Designing a minibinder for a bacterial metal-independent alpha-mannosidase

Target sequence: MCGRIYAFEVDGFGNALCMDDANVPSLLATPYLGYCSFNDVVYRNTRKMIWSDDNPYFFKGKAGEGVGGPHVGLKYIWPMSIIMKAFTTDEPEEVRACLRQLRDTDGDTGFMHESFHEDDAAIFTRPWFAWANTLFGELILHTVRKYPSLLSQPL

Starting binder: DDDDDEFDASTEKLIRMLINLLEYFKKHPEDFSAFNRRIGGRFDDDDDDDDEGSAIALLAAAIARIAKNSGDDGRRLAAAFLADSSSS

In silico complex, binder last:
Amino acid sequence: MCGRIYAFEVDGFGNALCMDDANVPSLLATPYLGYCSFNDVVYRNTRKMIWSDDNPYFFKGKAGEGVGGPHVGLKYIWPMSIIMKAFTTDEPEEVRACLRQLRDTDGDTGFMHESFHEDDAAIFTRPWFAWANTLFGELILHTVRKYPSLLSQPL
Amino acid sequence: DDDDDEFDASTEKLIRMLINLLEYFKKHPEDFSAFNRRIGGRFDDDDDDDDEGSAIALLAAAIARIAKNSGDDGRRLAAAFLADSSSS
């Protein structure tokens, strides 16, 4: 179990929805958006839950692992979730792993798609998705600034 | 598995993705302006009135950095794009 976590949604009756999807703003994105430190214990527990089988929109297949959402159907991973995972860590090897996965899941198109199937990245939605591609560009700039030698080495 | 081929393709793909983004920005000035505003306070210490060159310059520098560790195909792709972009 992940300990105390942030809820995705609460209602006026004390109910909480414990999930995340890849659509920003998301729970995963809260440190990127400036709502908390990624060192905050509750956030770290939340991040662990999001990237686990306890999150119904976490998918893990032959092509990769990541978070999708209800809009694109089950078993589809959004590249934006992988990008946001890379933004919300201080571990350069986690950033490298995220970049490796993003590189390997473009279906050989050179684009970040809206989503790709967990078992075959050649099965994707929207061949170009501006939000995902611009977020990828931002991640590259973040990586160069924060980890100056990372992209000068193999992924 | 051929690690050398995978490494070379990996680097080229990142360069292609960034080139595709830069081509998109040339055709979509509203999205470029939004991106420029978003990165202006995070990655560029110069907060002067940004024109279309600020984000392009930062992304072009990233392409050049990635290309230094690329195979021949990735270096050629980066060099051709960067030469063309600097003249555009």
């Amino acid at each position: 179990m992940c300990g105390r976590i942030y809820a995705f949604e609460v209602d006026g009756f004390g109910n909480a929805l414990c999930m995340d999807d890849a659509n920003v703003p998301s729970l995963l994105a809260t440190p990127y958006l400036g709502y908390c430190s990624f060192n905050d214990v509750v956030y770290r527990n939340t991040r662990k839950m999001i990237w686990s089988d306890d999150n119904p929109y976490f998918f893990k297949g032959k092509a990769g692992e990541g978070v999708g959402g209800p809009h694109v159907g089950l078993k589809y991973i959004w590249p934006m979730s992988i990008i946001m995972k890379a933004f919300t860590t201080d571990e350069p090897e986690e950033v490298r792993a995220c970049l490796r996965q993003l590189r390997d899941t473009d279906g050989d198109t050179g684009f970040m798609h809206e989503s790709f199937h967990e078992d075959d990245a050649a099965i994707f939605t929207r061949p170009w998705f501006a939000w995902a591609n611009t977020l990828f560009g931002e991640l590259i700039l973040h990586t160069v600034r924060k980890y100056p030698s990372l992209l000068s080495q193999p992924l | 598995d051929d690690d050398d081929d995978e490494f070379d393709a990996s680097t080229e793909k990142l360069i292609r993705m960034l080139i595709n983004l830069l081509e998109y920005f040339k055709k979509h000035p509203e999205d470029f302006s939004a991106f420029n505003r978003r990165i202006g306070g995070r990655f560029d210490d110069d907060d002067d009135d940004d024109d279309e060159g600020s984000a392009i310059a930062l992304l072009a520098a990233a392409i050049a950095r990635i290309a230094k560790n690329s195979g021949d195909d990735g270096r050629r792709l980066a060099a051709a794009f960067l030469a063309d972009s600097s003249s555009s």

All structures and binding effects here are computed predictions, not measurements.

1. Problem: Tell me if Y24P (binder helix 1) with F43I (helix 2) compromises binding. Solution: Yes, predicted binding is compromised. Pro24 trades the tyrosine's contact with target Ala130 for Phe111, Ile43 meets target Glu138 instead of Arg145, and the binder shifts. Proline may also distort the helix. The starting design remains the current lead.

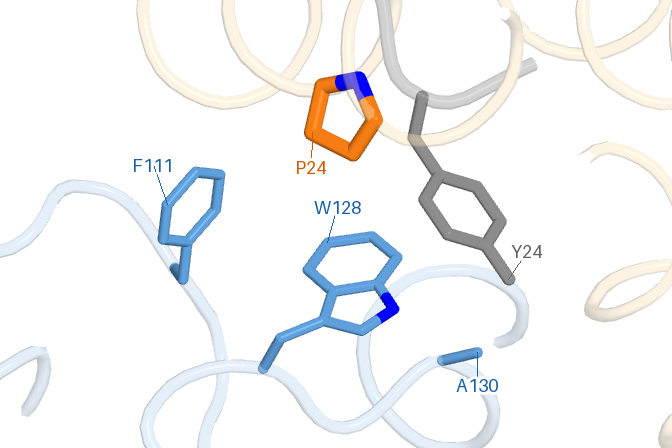
Y24P near target Phe111, Trp128 and Ala130, with the old side chain gray, the new one orange and target residues blue. In every panel, a dashed line is a polar contact in that particular model; the text counts only contacts that most of the models share.

2. Problem: Would L21H (helix 1) with I66W (helix 3) help or hurt the interaction? Solution: Hurt badly, by prediction. His21 hydrogen-bonds to target Asn133 but loses the leucine's contact with Thr134. Trp66 gives up target Leu151 and finds no steady partner. The new bond apparently cannot repay the lost packing.

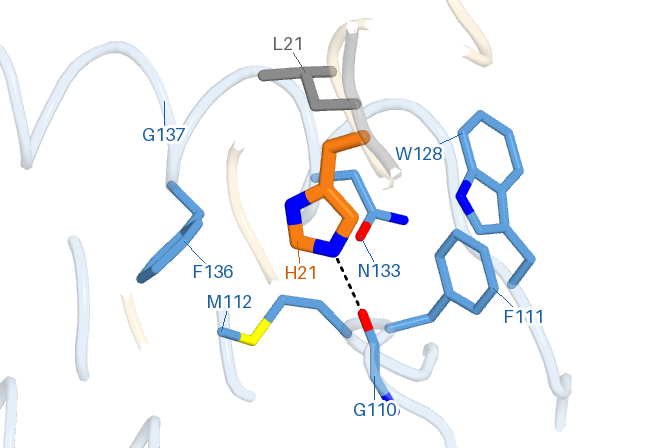
L21H beside target Phe111, Asn133 and Phe136.

3. Problem: Does Y24W with L59A (helix 3) weaken binding? Solution: Yes, the predicted loss is large. Trp24 keeps target Trp128 but loses Ala130. Leu59 rested against target Gly137 and Leu141, whereas alanine only grazes Leu141, probably leaving a hydrophobic gap.

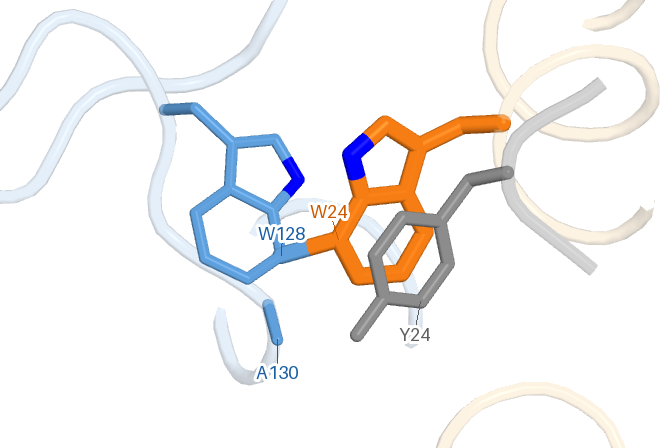
Y24W beside target Trp128 and Ala130.

4. Problem: Estimate whether L21Q with L58M (helix 3) improves, impairs or maintains binding. Solution: It likely impairs binding severely. Gln21, like histidine, hydrogen-bonds to target Asn133 and leaves Thr134. Met58 reaches beyond target Leu141 to Thr134, Gly137 and Glu138, but the binder moves and its Arg38 loses a salt bridge to target Glu138.

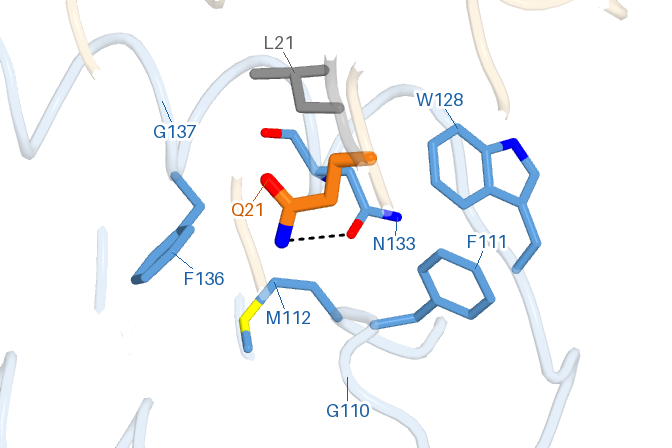
L21Q beside target Trp128 and Asn133.

5. Problem: Tell me if F43L with I66L compromises binding. Solution: No, predicted binding is about the same. Leu43 still meets target Arg145, and Leu66 still meets target Leu151, so leucine seems an adequate hydrophobic stand-in at both. The current lead is unchanged.

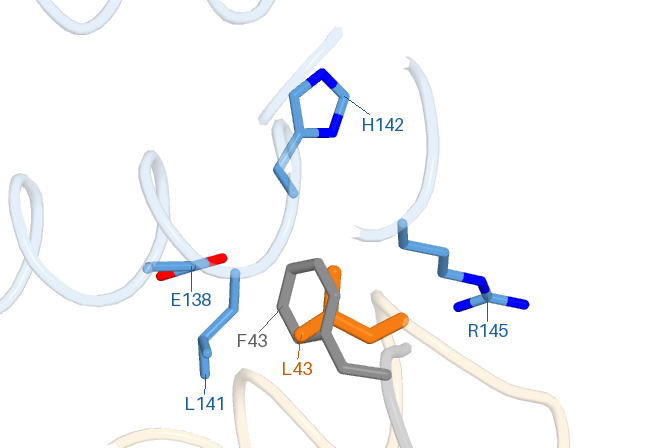
F43L beside target Leu141, His142 and Arg145.

6. Problem: Would N20F with Y24F, both in helix 1, help or hurt? Solution: Hurt, with a steep predicted drop. Phe20 lies against target Thr109, Gly110 and Phe111, but cannot make the asparagine's hydrogen bond to the Gly110 backbone. Phe24 keeps target Trp128 and loses Ala130. Either loss could matter.

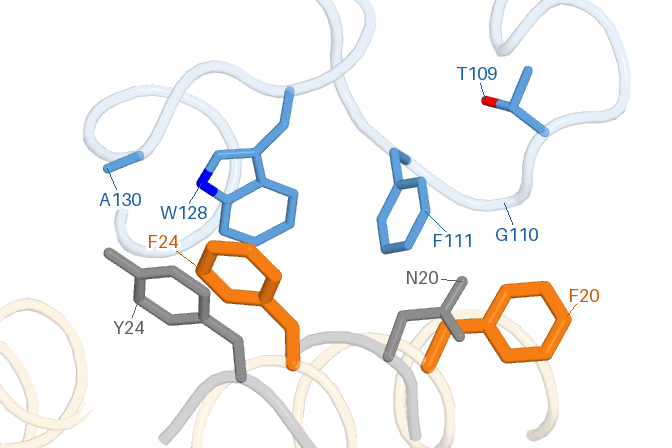
N20F and Y24F near target Gly110, Phe111, Trp128 and Ala130.

7. Problem: Does L58F with A62S, both in helix 3, weaken binding? Solution: Yes, greatly, in the model. Phe58 keeps target Leu141, and Ser62, like alanine, only skims target Ile140, Leu141 and Val144. Binder Leu18 loses target Phe136, but the contacts hardly explain so large a drop.

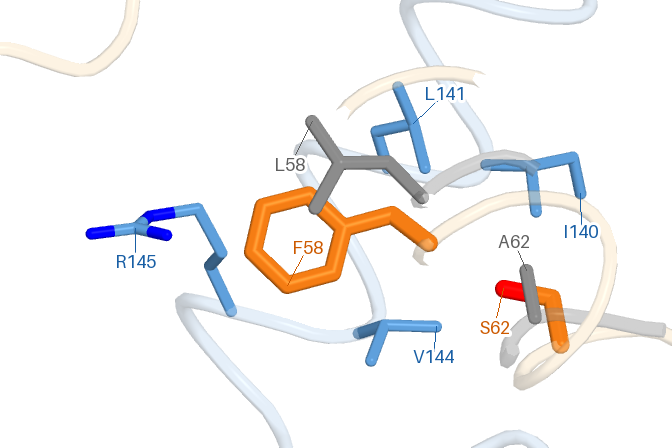
A62S and L58F near target Ile140, Leu141 and Val144.

8. Problem: Estimate whether F35P (helix 2) with L59F improves, impairs or maintains binding. Solution: It likely impairs binding severely, and the variant cannot be placed reliably. Phe35 covered target Thr134 and Glu138, and Leu59 covered Gly137 and Leu141. Proline may disrupt helix 2, and a ring at 59 may crowd the interface.

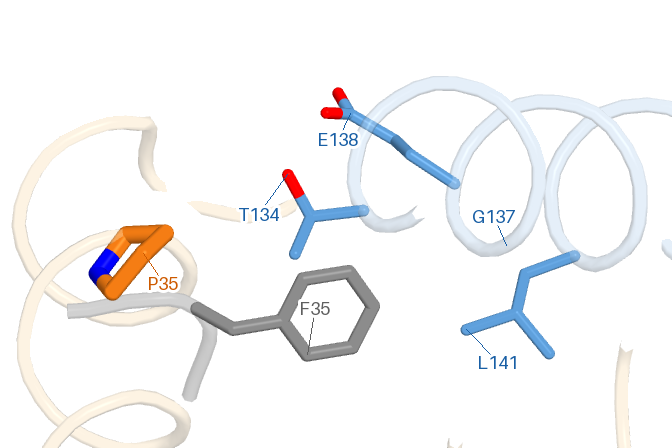
F35P, laid onto the earlier design's pose, near target Thr134 and Glu138.

9. Problem: Tell me if L14F (helix 1) with N69H (helix 3) compromises binding. Solution: It doesn't; predicted binding strengthens. Leu14 touched only target Phe136, while Phe14 also reaches Leu99, Arg103, Ile140, Leu151 and Leu155. His69 keeps the asparagine's contact with target Ser152. The ring plausibly fills a largely hydrophobic pocket, though neither substitution is tested alone. This variant becomes the current lead.

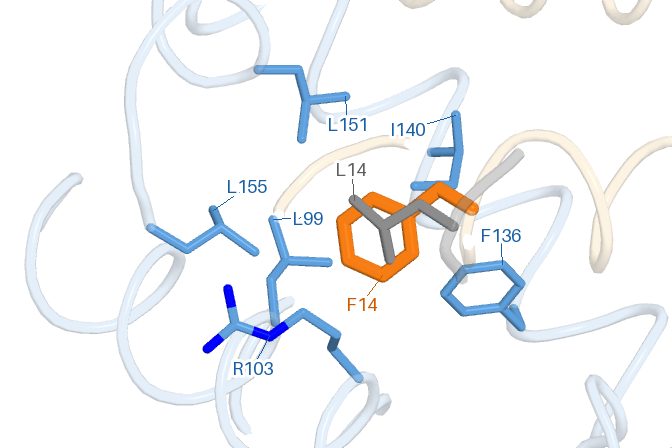
L14F among target Leu99, Arg103, Phe136, Ile140, Leu151 and Leu155.

10. Problem: Would S10I with F25Y, both in helix 1, help or hurt? Solution: Hurt considerably, the model suggests. Ile10 touches target Arg103 but lacks the hydroxyl with which serine hydrogen-bonded to it. Tyr25 keeps target Thr134, adding a hydrogen bond there and a contact with Ala130, yet the pair still falls short.

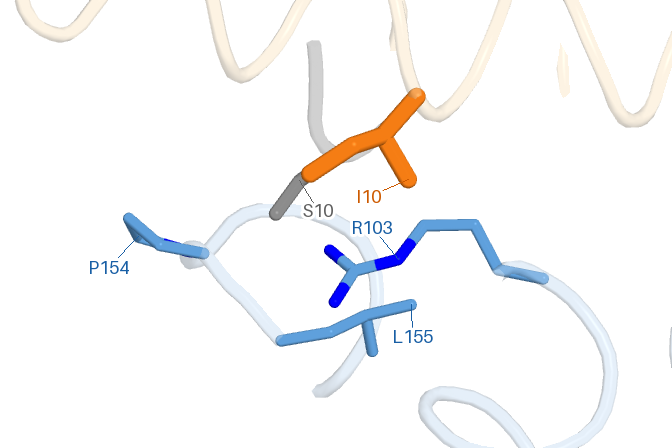
S10I beside target Arg103, Pro154 and Leu155.

11. Problem: Does K13Q (helix 1) with F25V weaken binding? Solution: Yes, sharply by prediction, and no dependable binding position emerges. Lys13 formed salt bridges with target Asp106 and Asp108, which neutral glutamine cannot do. Valine may also be too short to replace Phe25 against target Thr134.

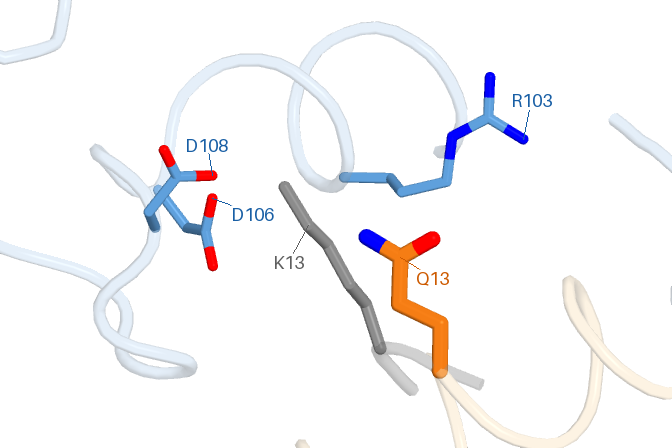
K13Q near target Arg103, Asp106 and Asp108.

12. Problem: Estimate whether F35M with F43Q improves, impairs or maintains binding. Solution: It likely impairs binding greatly. Met35 retains target Thr134 and Glu138 but loses the ring's contacts with Gly137 and Leu141. Phe43 lay against target Leu141, His142 and Arg145, while polar Gln43 holds nothing steadily. The binder shifts, and its Phe14 loses target Leu99 and Phe136.

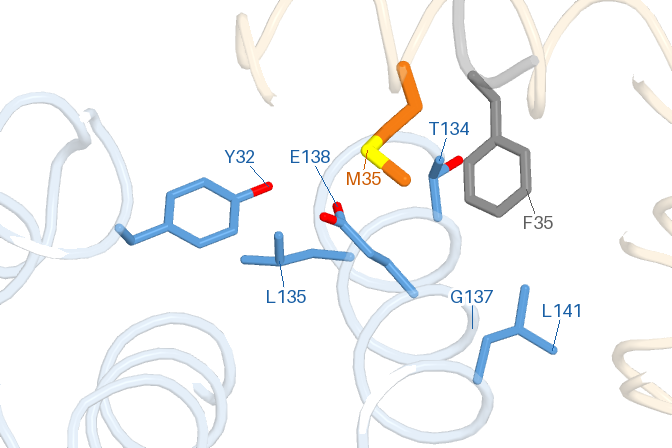
F35M near target Thr134, Gly137, Glu138 and Leu141.

13. Problem: Tell me if M17A (helix 1) with F35L compromises binding. Solution: Yes, predicted binding is badly compromised, and the binder's placement is uncertain. Met17 spanned target Asp106, Gly110, Met112 and Phe136, and Phe35 lay along the target helix from Thr134 to Leu141. Shrinking both probably removes too much buried surface.

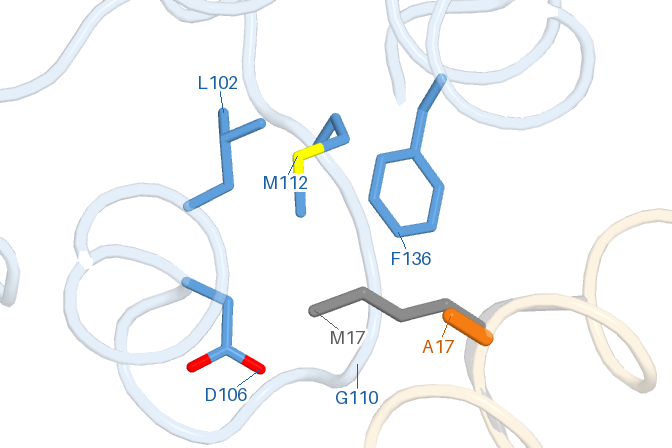
M17A near target Asp106, Gly110, Met112 and Phe136.

14. Problem: Would L18Q (helix 1) with I39T (helix 2) help or hurt? Solution: Hurt heavily, by prediction, leaving no trustworthy model of the complex. Leu18 contacted target Phe136 and Ile140, and Ile39 contacted target Leu141. Polar replacements presumably suit these oily partners poorly.

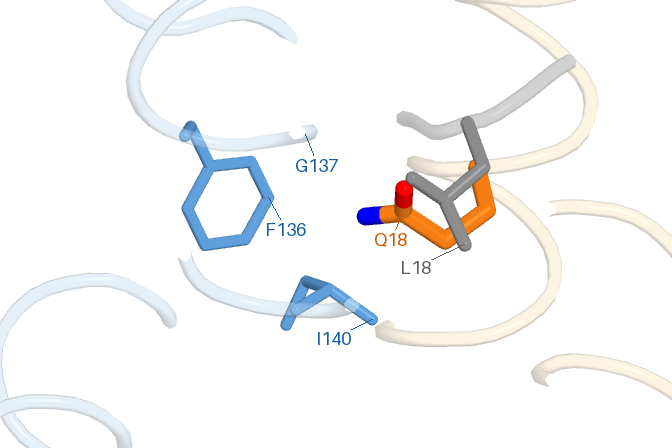
L18Q near target Phe136, Gly137 and Ile140.

15. Problem: Does M17F with F25V weaken binding? Solution: Yes, the computed loss is large. Phe17 gains target Phe111 and Asn133 but leaves Asp106, and Val25 loses hold of target Thr134. The binder moves, and its Asn20 no longer hydrogen-bonds to target Gly110. The rigid ring may fit less well than flexible methionine, though F25V could be responsible instead.

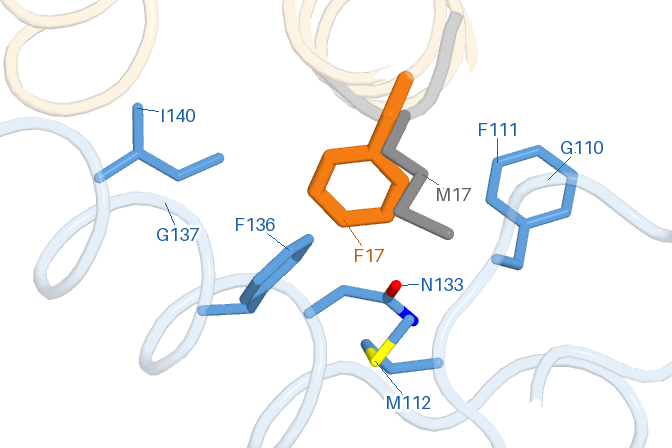
M17F among target Gly110, Phe111, Met112, Asn133 and Phe136.

16. Problem: Estimate whether F7L with A9Y, both in helix 1, improves, impairs or maintains binding. Solution: It likely improves binding. Leu7 meets target Ser152 and Gln153 where phenylalanine met Pro154. Ala9 had no steady partner, but Tyr9 lies against target Arg103, and aromatic rings often pair well with arginine. Binder Ser10 also gains target Leu155. Either substitution may contribute, and this variant becomes the current lead.

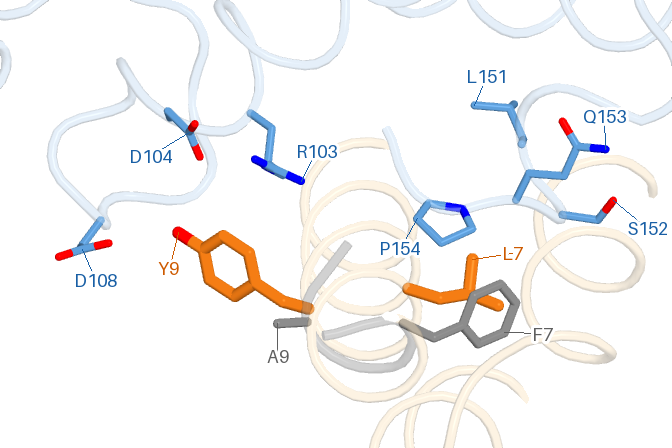
F7L and A9Y near target Arg103, Ser152, Gln153 and Pro154.

17. Problem: Tell me if S10T with G41R (helix 2) compromises binding. Solution: No, predicted binding is essentially intact. Thr10 keeps serine's hydrogen bond to target Arg103 and its contact with Leu155, suggesting that the hydroxyl is what counts. Neither glycine nor arginine at 41 engages the target steadily. The current lead stands.

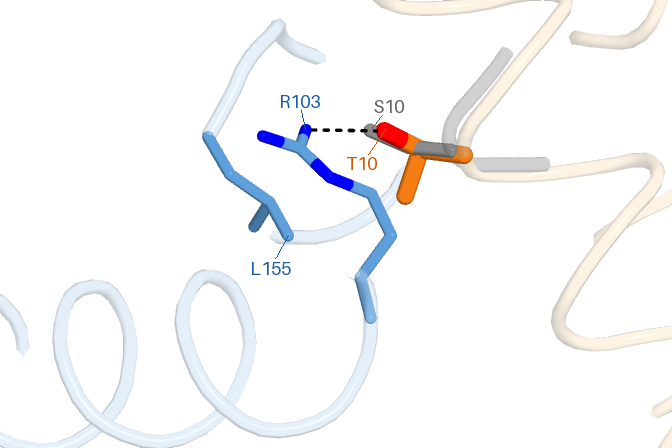
S10T beside target Arg103 and Leu155.

18. Problem: Would Y24W with F35Y help or hurt? Solution: Hurt, by a wide predicted margin. Trp24 keeps target Trp128 and Ala130, and Tyr35 keeps target Thr134 and Glu138, adding a hydrogen bond to the Glu138 backbone. Binder Ser10 loses target Leu155, but the contacts otherwise leave the drop unexplained.

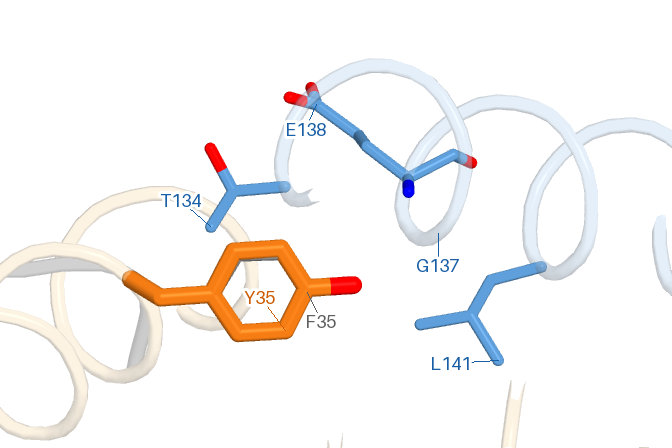
F35Y near target Thr134, Gly137, Glu138 and Leu141.

The best design is variant 16, which carries F7L, A9Y, L14F and N69H and is predicted to bind far better than the starting binder.

Final binder: DDDDDELDYSTEKFIRMLINLLEYFKKHPEDFSAFNRRIGGRFDDDDDDDDEGSAIALLAAAIARIAKHSGDDGRRLAAAFLADSSSS

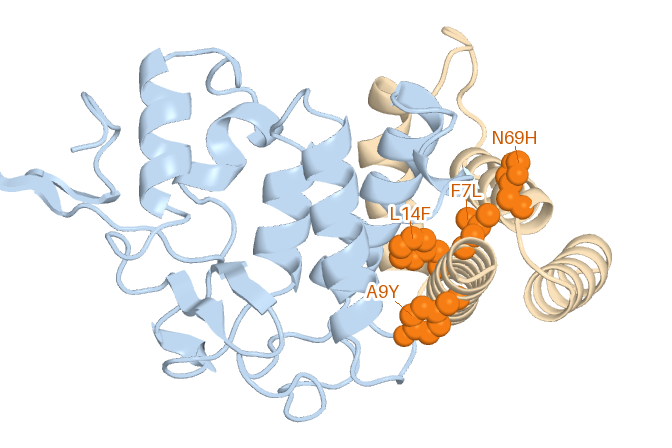
The final complex, with the target pale blue, the binder pale orange and side chains that differ from the start as orange spheres.

The predictions favor a hydrophobic center, though paired substitutions make individual preferences tentative. In binder helix 1, that means phenylalanine at 14 for the pocket around target Leu99 and Phe136, methionine at 17, leucine at 18 and 21, and Tyr24 and Phe25 toward target Trp128 and Thr134. Binder Phe35, Ile39, Leu58 and Leu59 cover the target helix from Thr134 to Leu141, while 43 and 66 tolerate leucine. Binder Leu7 and His69 meet target Ser152.

Around this center, the predictions favor matched partners: binder Tyr9 and a small hydroxyl side chain at 10 for target Arg103, lysine at 13 for target Asp106 and Asp108, and asparagine at 20 for the target's Gly110 backbone. Binder Arg38 and Arg42, never varied, form salt bridges with target Glu138. The models argue against prolines within the helices, shrinking central side chains, tryptophan at 24 or 66, and polar replacements at hydrophobic positions, even ones that add a hydrogen bond.